# A Minibinder for a DUF4952 Domain-Containing Protein from Aquimarina

Target sequence: MIRLLFIFIILFYSCTNSTILQCGDLLSLYAEKPVELEFLECSKEKGQVILRSKYRVSGKDSKKIEQVLISKYGLGKLKFNCCGWESEKYGQINPSKIKAINPNFSILITMYGNAEKKDKNNTIYIEKNRNKIPYFYVIVEIVEV

Starting binder sequence: NPLSTEELENLVLELHVIGEELKRSIRKIGDGDPELVEILKAAVEIIEAIIEALRREYHRRRREEQ

Modelled complex:
């Protein structure tokens, strides 16, 4: 009786202590978040992407954040294409906390900014000055291979 | 010529990134070019099918390594 209860408690604690991905500020939970990044939301996804979190940063700070993501997370440089800035390649990190949950999990990171602006007449302009783009966005995904 | 398990993992993740970039382009285009959107949606479906086949092989190899 007492042995079975103890075994059940251990198994129950193992289930409750088994690491479950927490949806939220994924960089703060599983990596390091630069102070200039503002967490916006996290969503649970279906399929290969398990969790996705979204951040924003001002255009003025976007180059600083780009450099941090390049150096720490392997992000490709942002390039201007037509109507905005997009990364040449996603950054990828494999923190030990994530691998402990599931060795097939990885964190992918990308960054982009929309250069399109509308005037009063709904005419679309392209903002050529990167610093004047109000926000760039950073997307962090936990993906299962 | 055969892919290693690590190369297979990288290919899965690279194709995933391409698929996600296409999906973002589809959202950006919206109703502006319905024919292009349909082409891109078809490309996403093909990419996702390839990813699933590659993932099945990746996980088969990982089980064998246990």
């Amino acid at each position: 009786m007492i042995r079975l209860l103890f075994i059940f408690i251990i198994l129950f604690y193992s289930c409750t202590n088994s690491t479950i991905l927490q949806c939220g500020d994924l960089l703060s939970l599983y990596a390091e978040k630069p102070v200039e990044l503002e967490f916006l939301e996290c969503s649970k996804e279906k399929g290969q992407v398990i969790l996705r979190s979204k951040y924003r940063v001002s255009g003025k700070d976007s180059k600083k954040i780009e450099q941090v993501l390049i150096s720490k997370y392997g992000l490709g440089k942002l390039k201007f294409n037509c109507c905005g800035w997009e990364s040449e390649k996603y950054g990828q990190i494999n923190p030990s906390k994530i691998k402990a949950i599931n060795p097939n999990f990885s964190i992918l990171i990308t960054m982009y900014g929309n250069a399109e602006k509308k005037d009063k007449n709904n005419t679309i302009y392209i903002e050529k000055n990167r610093n004047k783009i109000p926000y760039f966005y950073v997307i962090v995904e936990i993906v299962e291979v | 010529n055969p892919l290693s398990t690590e190369e297979l993992e990288n290919l899965v993740l690279e194709l995933h990134v391409i698929g996600e970039e296409l999906k973002r382009s589809i959202r950006k285009i919206g109703d502006g070019d319905p024919e292009l959107v349909e082409i891109l949606k078809a490309a996403v479906e093909i990419i996702e099918a390839i990813i699933e086949a590659l993932r099945r092989e990746y996980h088969r190899r990982r089980r064998e390594e246990q």

All structures and binding outcomes here are predictions from modeled complexes, not measurements.

## The first helix and the end of the target chain

For the binder carrying Leu13→Glu, Arg24→Lys and Lys28→Glu, predicted association is strongly disfavored relative to the starting design. That design remains the template, the best binder so far and the basis of the next variant. Its Leu13 rests against target Val145 and its Arg24 against target Tyr112, while Lys28 makes only glancing contact. The variant cannot be placed reliably on the target. A charge beside nonpolar Val145 may be costly, but the three effects cannot be separated.

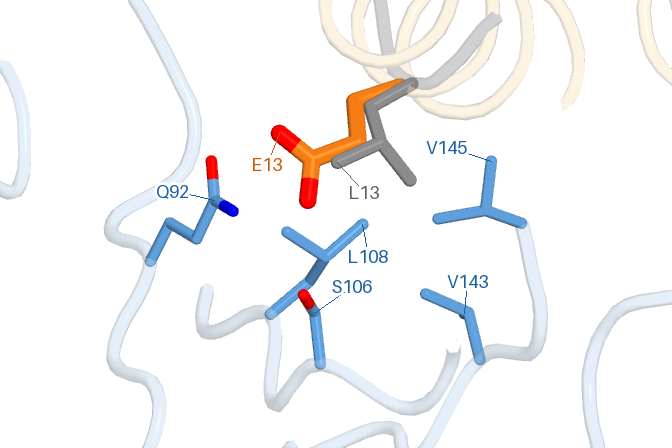
Leu13→Glu is overlaid on the template's pose near target Val143 and Val145, with the old side chain gray, the new one orange and target residues blue. Only one of the repeated predictions is pictured each time, with dashes for its possible hydrogen bonds; a bond that most other predictions lack is treated as absent in the text.

With Arg24→Lys alone, the binder's predicted hold loosens. Lysine keeps the positive charge but lacks arginine's flat guanidinium group, which may suit the ring of target Tyr112. No dependable pose is available to check this inference.

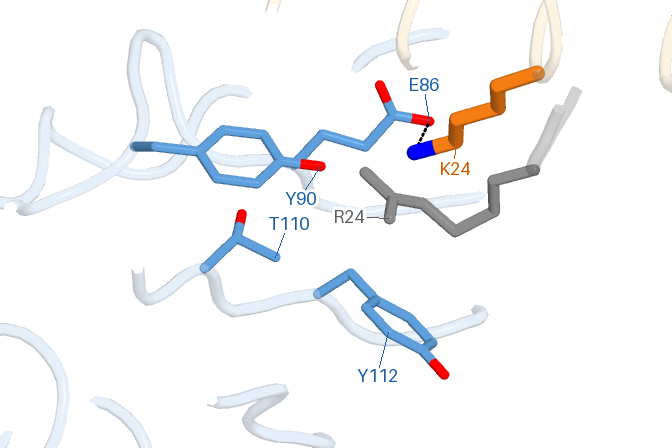
Arg24→Lys is shown with target Glu86, Tyr90 and Tyr112.

The Arg55→His form is predicted to grip less tightly. From the binder's second helix, Arg55 forms a salt bridge with target Glu144, lies against Val145 and hydrogen-bonds to its backbone. The variant's position is uncertain, but a shorter, mostly neutral histidine probably cannot supply all three interactions.

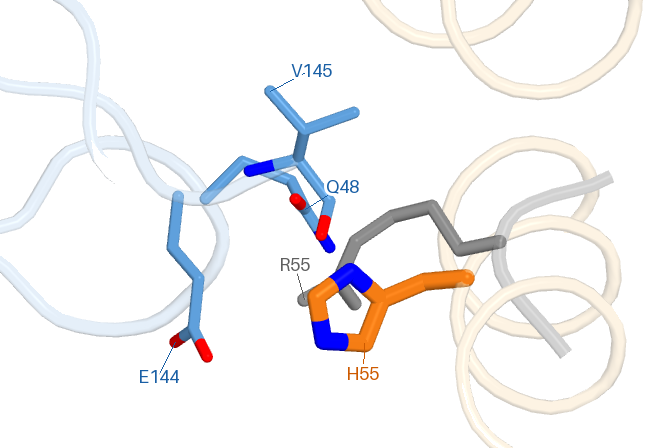
Arg55→His is shown with target Gln48, Glu144 and Val145.

With Leu13→Phe, Glu20→Pro and Arg55→Ile installed, the binder is expected to be far inferior, and no clear binding mode emerges. The mutations enlarge a side chain touching target Val145 and remove the salt bridges to target Arg52 and Glu144. Proline may also distort the first helix, since it cannot donate a backbone hydrogen bond.

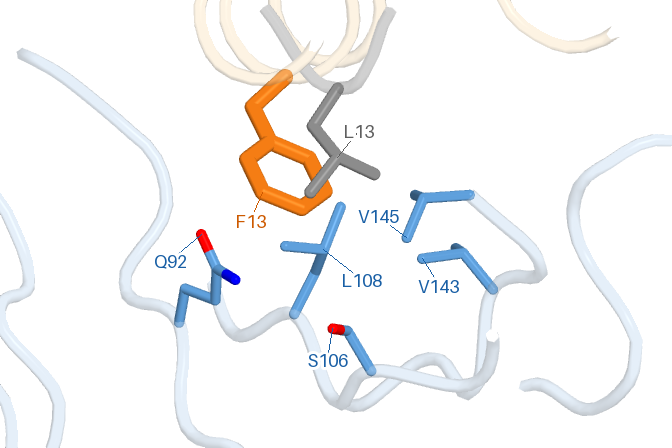
Leu13→Phe is shown with target Leu108, Val143 and Val145.

## Along the target's strands

For the binder carrying His16→Tyr, Val17→Ile and Arg24→Trp, modeled association is disfavored. Relative to histidine, Tyr16 adds packing against target Val49 and Leu108, keeping a hydrogen bond to Glu141 but losing one to Gln48. Ile17 still meets target Tyr90, and Trp24 exchanges contact with target Tyr112 for a hydrogen bond to Glu86. Binder Lys28 gains a salt bridge to Glu86, while binder Glu20 loses its bridge to Arg52. Added contacts need not mean a net gain.

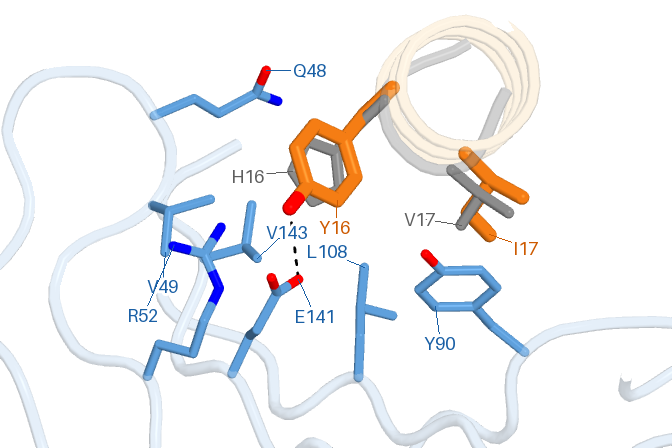
His16→Tyr and Val17→Ile are shown with target Gln48, Val49, Tyr90 and Leu108.

With Glu20→Val, the computed hold loosens, and the pose is unresolved. Binder Glu20 pairs with target Arg52 but also lies near the like charge of target Glu141. Any relief of repulsion is apparently outweighed, perhaps because this polar neighborhood disfavors a nonpolar side chain.

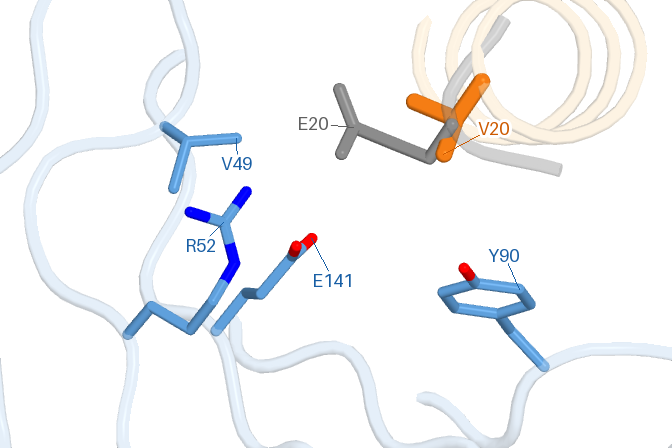
Glu20→Val is shown with target Arg52, Tyr90 and Glu141.

The Glu9→Phe form is predicted to grip more tightly and becomes the template. Glutamate packs only against target Val145, whereas the ring also covers Asn104 and Ser106, a likely source of the gain. Binder Leu13 now reaches target Ser106 and Val143, and binder Lys28 pairs with target Glu86. In exchange, binder His16 loses its packing with Gln48 and hydrogen bond to Glu141, and binder Arg24 leaves Tyr112.

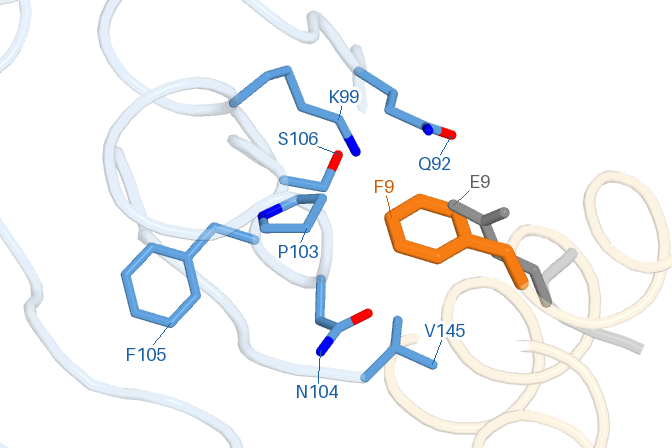
Glu9→Phe is shown with target Asn104, Ser106 and Val145.

## The middle of the first helix

With Val17→Leu installed, the binder is expected to be inferior. Leucine retains valine's contact with target Tyr90 and adds Leu108, so the contacts alone do not explain the loss. Valine's compact shape may simply fit better.

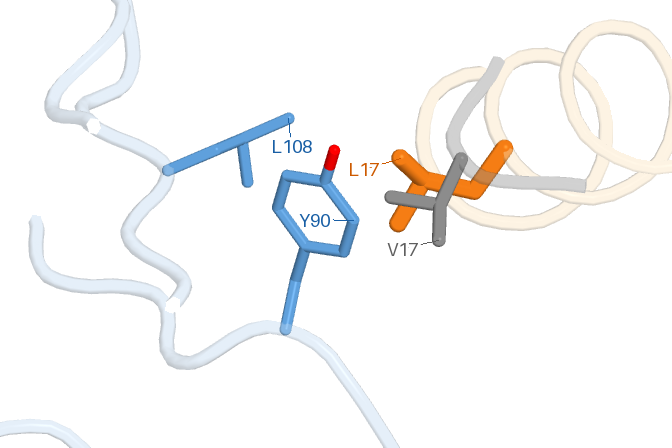
Val17→Leu is shown with target Tyr90 and Leu108.

For the binder carrying Leu13→Gln and Val17→Ala, predicted association is strongly disfavored. In the template, Leu13 nestles among target Gln92, Ser106, Val143 and Val145, and Val17 meets target Tyr90. Making one polar and the other smaller plausibly erodes the nonpolar center of the interface, although the variant yields no trustworthy pose.

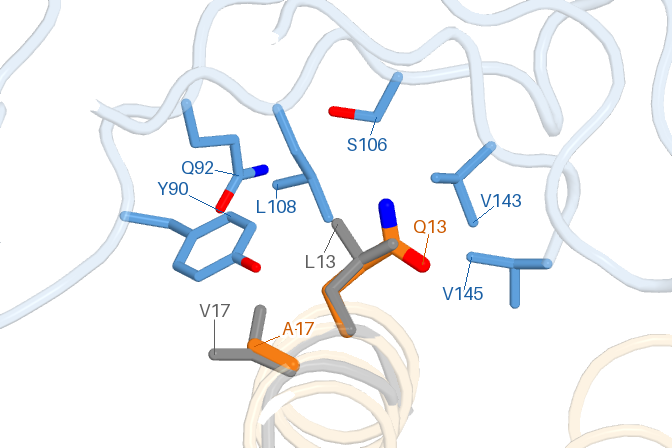
Leu13→Gln and Val17→Ala are overlaid on the template's pose near target Tyr90, Val143 and Val145.

With His16→Phe, Ile50→Val and Arg62→Lys, the modeled hold is essentially unchanged, and the template is kept. Phe16 extends histidine's contact with target Val143 to Gln48, Val49 and Leu108. Binder position 50 has no lasting target contact in either form, and position 62 only grazes the loop at target Asn104. Either the added packing is worth little or the other mutations offset it.

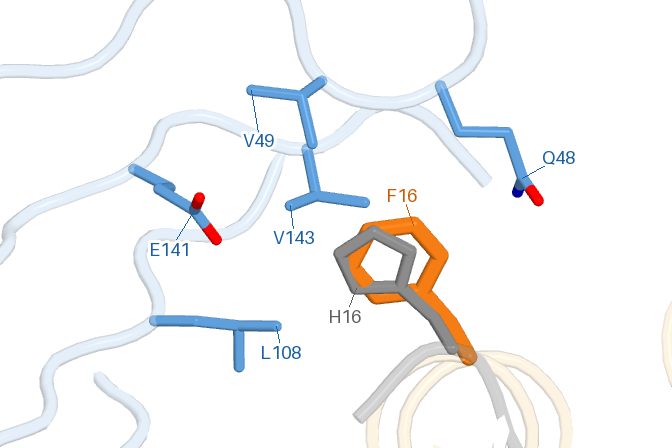
His16→Phe is shown with target Gln48, Val49, Leu108 and Val143.

The form combining His16→Phe and Glu21→Leu is predicted to grip more tightly, and both mutations enter the template. Phe16 packs as in the preceding variant. Leu21 lies against target Glu88, whereas glutamate only brushed Tyr90, and binder Arg24 gains contacts with target Glu86 and the Ser87 backbone. Removing a negative charge near Glu88 may help, but neither mutation is tested alone.

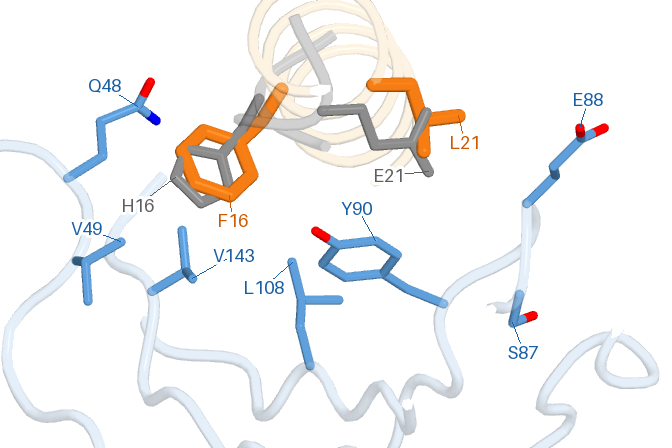
His16→Phe and Glu21→Leu are shown with target Val49, Glu88, Leu108 and Val143.

With Phe16→Gln installed, the binder is expected to be inferior. Glutamine touches and hydrogen-bonds to target Gln48 but gives up Val49, Leu108 and Val143. The polar bond seems a poor substitute for covering this hydrophobic patch.

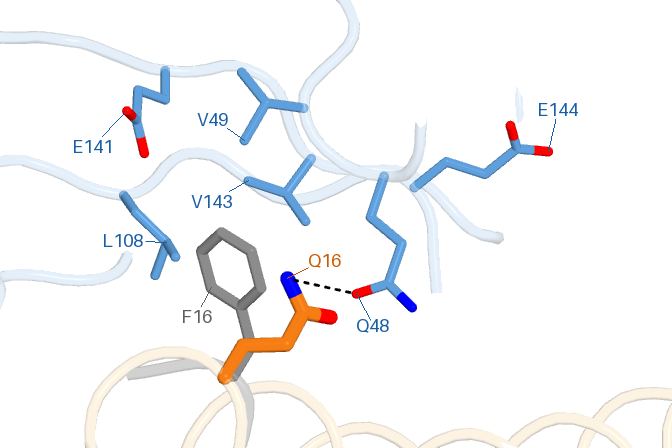
Phe16→Gln is shown with target Gln48, Val49, Leu108 and Val143.

## Around target Asn104

For the binder carrying Phe9→Tyr, Arg24→Val and Arg62→Phe, computed association is favored, and all three mutations are carried forward. Tyr9 still packs against target Asn104 and Val145 and adds hydrogen bonds to Lys99, Ser106 and the Phe105 backbone. Val24 gives up arginine's salt bridge to target Glu86 and hydrogen bond to Ser87. Phe62 keeps contact with target Pro103 but loses a hydrogen bond to Asn104. The tyrosine hydroxyl is a plausible contributor, though its effect is not isolated.

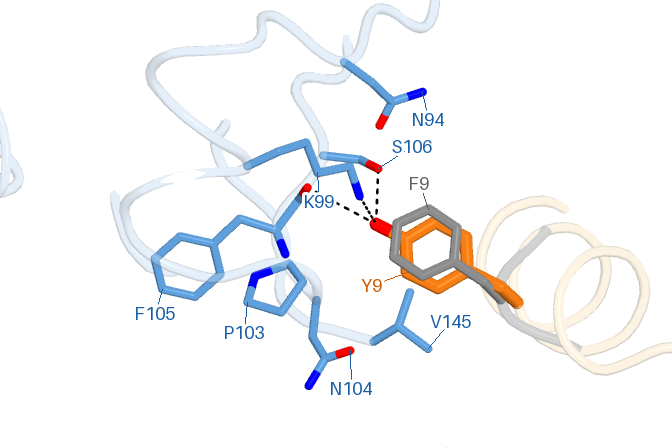
Phe9→Tyr is shown with target Lys99, Asn104, Phe105 and Ser106.

With Tyr9→Phe, Leu21→His and Val24→Ser, the predicted hold loosens. Phe9 forfeits the hydroxyl's hydrogen bonds, His21 touches target Tyr90 as well as Glu88, and Ser24 loses valine's faint contact with target Glu86. This is consistent with a useful hydroxyl, but the other mutations may also matter.

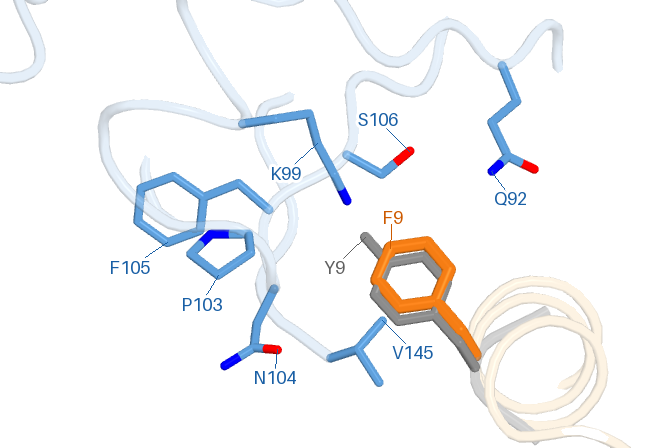
Tyr9→Phe is shown with target Lys99, Phe105, Ser106 and Val145.

The His59→Met form is predicted to grip less tightly. On the binder's second helix, His59 sits against target Asn104 and Val145 and hydrogen-bonds to the Val145 backbone. Methionine only skims both residues, suggesting that the ring's fit, its hydrogen bond or both are valuable.

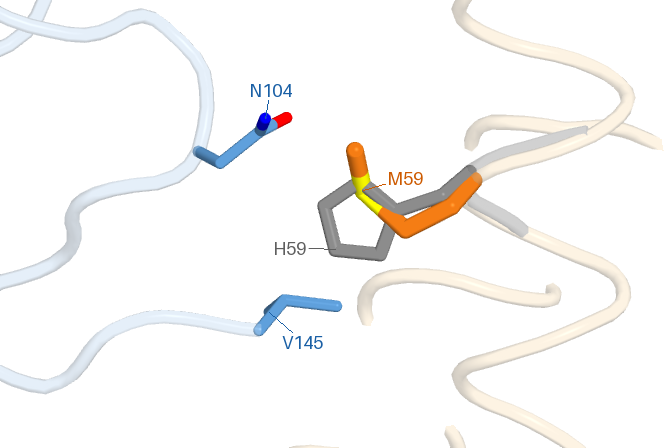
His59→Met is shown with target Asn104 and Val145.

## Beside target Tyr90

With Val17→Ser installed, the binder is expected to be far inferior. Serine still touches target Tyr90, both it and binder Glu14 hydrogen-bond to target Gln92, and binder Glu20 regains its bridge to Arg52. However, binder Leu13 loses target Val143, and binder Phe16 loses target Val49 and Leu108. The polar gains apparently cannot repay the lost hydrophobic packing.

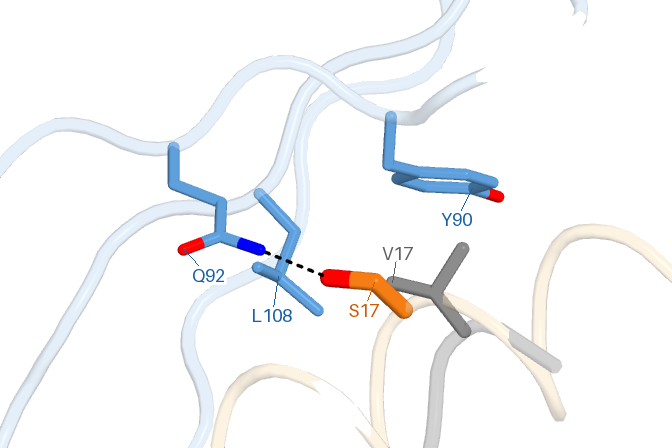
Val17→Ser is shown with target Tyr90, Gln92 and Leu108.

For the binder carrying Glu20→Leu, modeled association is strongly disfavored. In this template Glu20 merely brushes target Tyr90, so a broken salt bridge is not an evident cause. Leucine packs against that ring, and neighboring binder residues gain contacts, although Leu13 again loses target Val143. The helix may sit differently, but the contacts do not account for so large a loss.

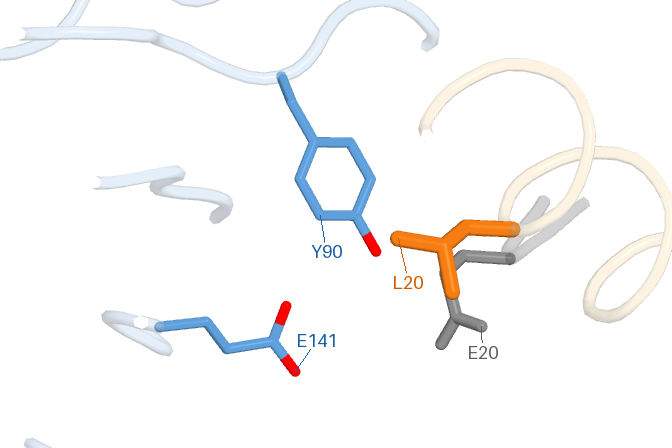
Glu20→Leu is shown with target Tyr90 and Glu141.

With Val17→Ala, the predicted hold loosens. Alanine still meets target Tyr90, now joined by binder Leu21, while binder His59 loses its packing against target Asn104. Shortening this side chain may shift how the whole binder rests.

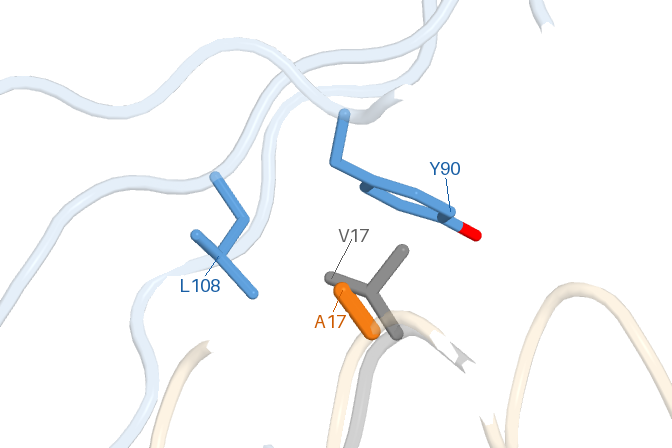
Val17→Ala is shown with target Tyr90 and Leu108.

## The interface as a whole

The best design carries Glu9→Tyr, His16→Phe, Glu21→Leu, Arg24→Val and Arg62→Phe. It is predicted to bind far better than the starting design, and its interface is modeled with confidence.

Final binder sequence: NPLSTEELYNLVLELFVIGELLKVSIRKIGDGDPELVEILKAAVEIIEAIIEALRREYHRRFREEQ

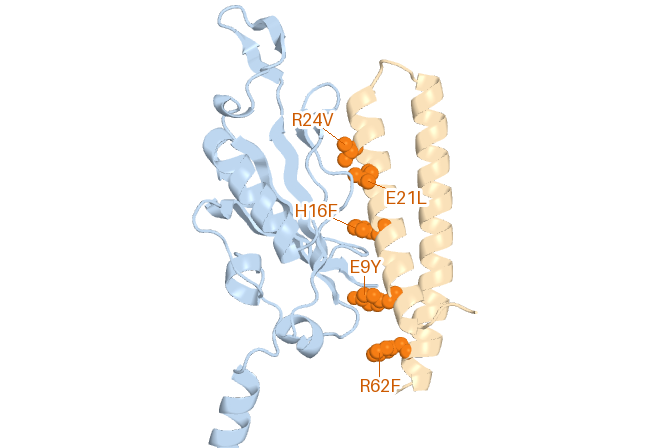
The final complex is shown with the target pale blue, the binder pale orange and side chains that differ from the start as orange spheres.

The predictions favor an aromatic ring at binder position 9, against target Asn104 and Val145, probably best supplied by tyrosine with its added hydrogen bonds. They also favor a nonpolar stripe along the first helix: Leu13 against target Val143 and Val145, Phe16 over target Val49 and Leu108, and Val17 against target Tyr90. On the second helix, Arg55 and His59 are worth retaining beside target Val145. Binder Leu21, Val24 and Phe62 arrive only in combinations, so their individual value is uncertain.

The predictions disfavor leucine, alanine or serine at position 17, glutamine at 16, and nonpolar replacements for Glu20, even where it appears to touch little. Every variant that replaces Leu13 fares far worse, though each carries other mutations too. Above all, they favor adding polar bonds only where the existing hydrophobic packing survives.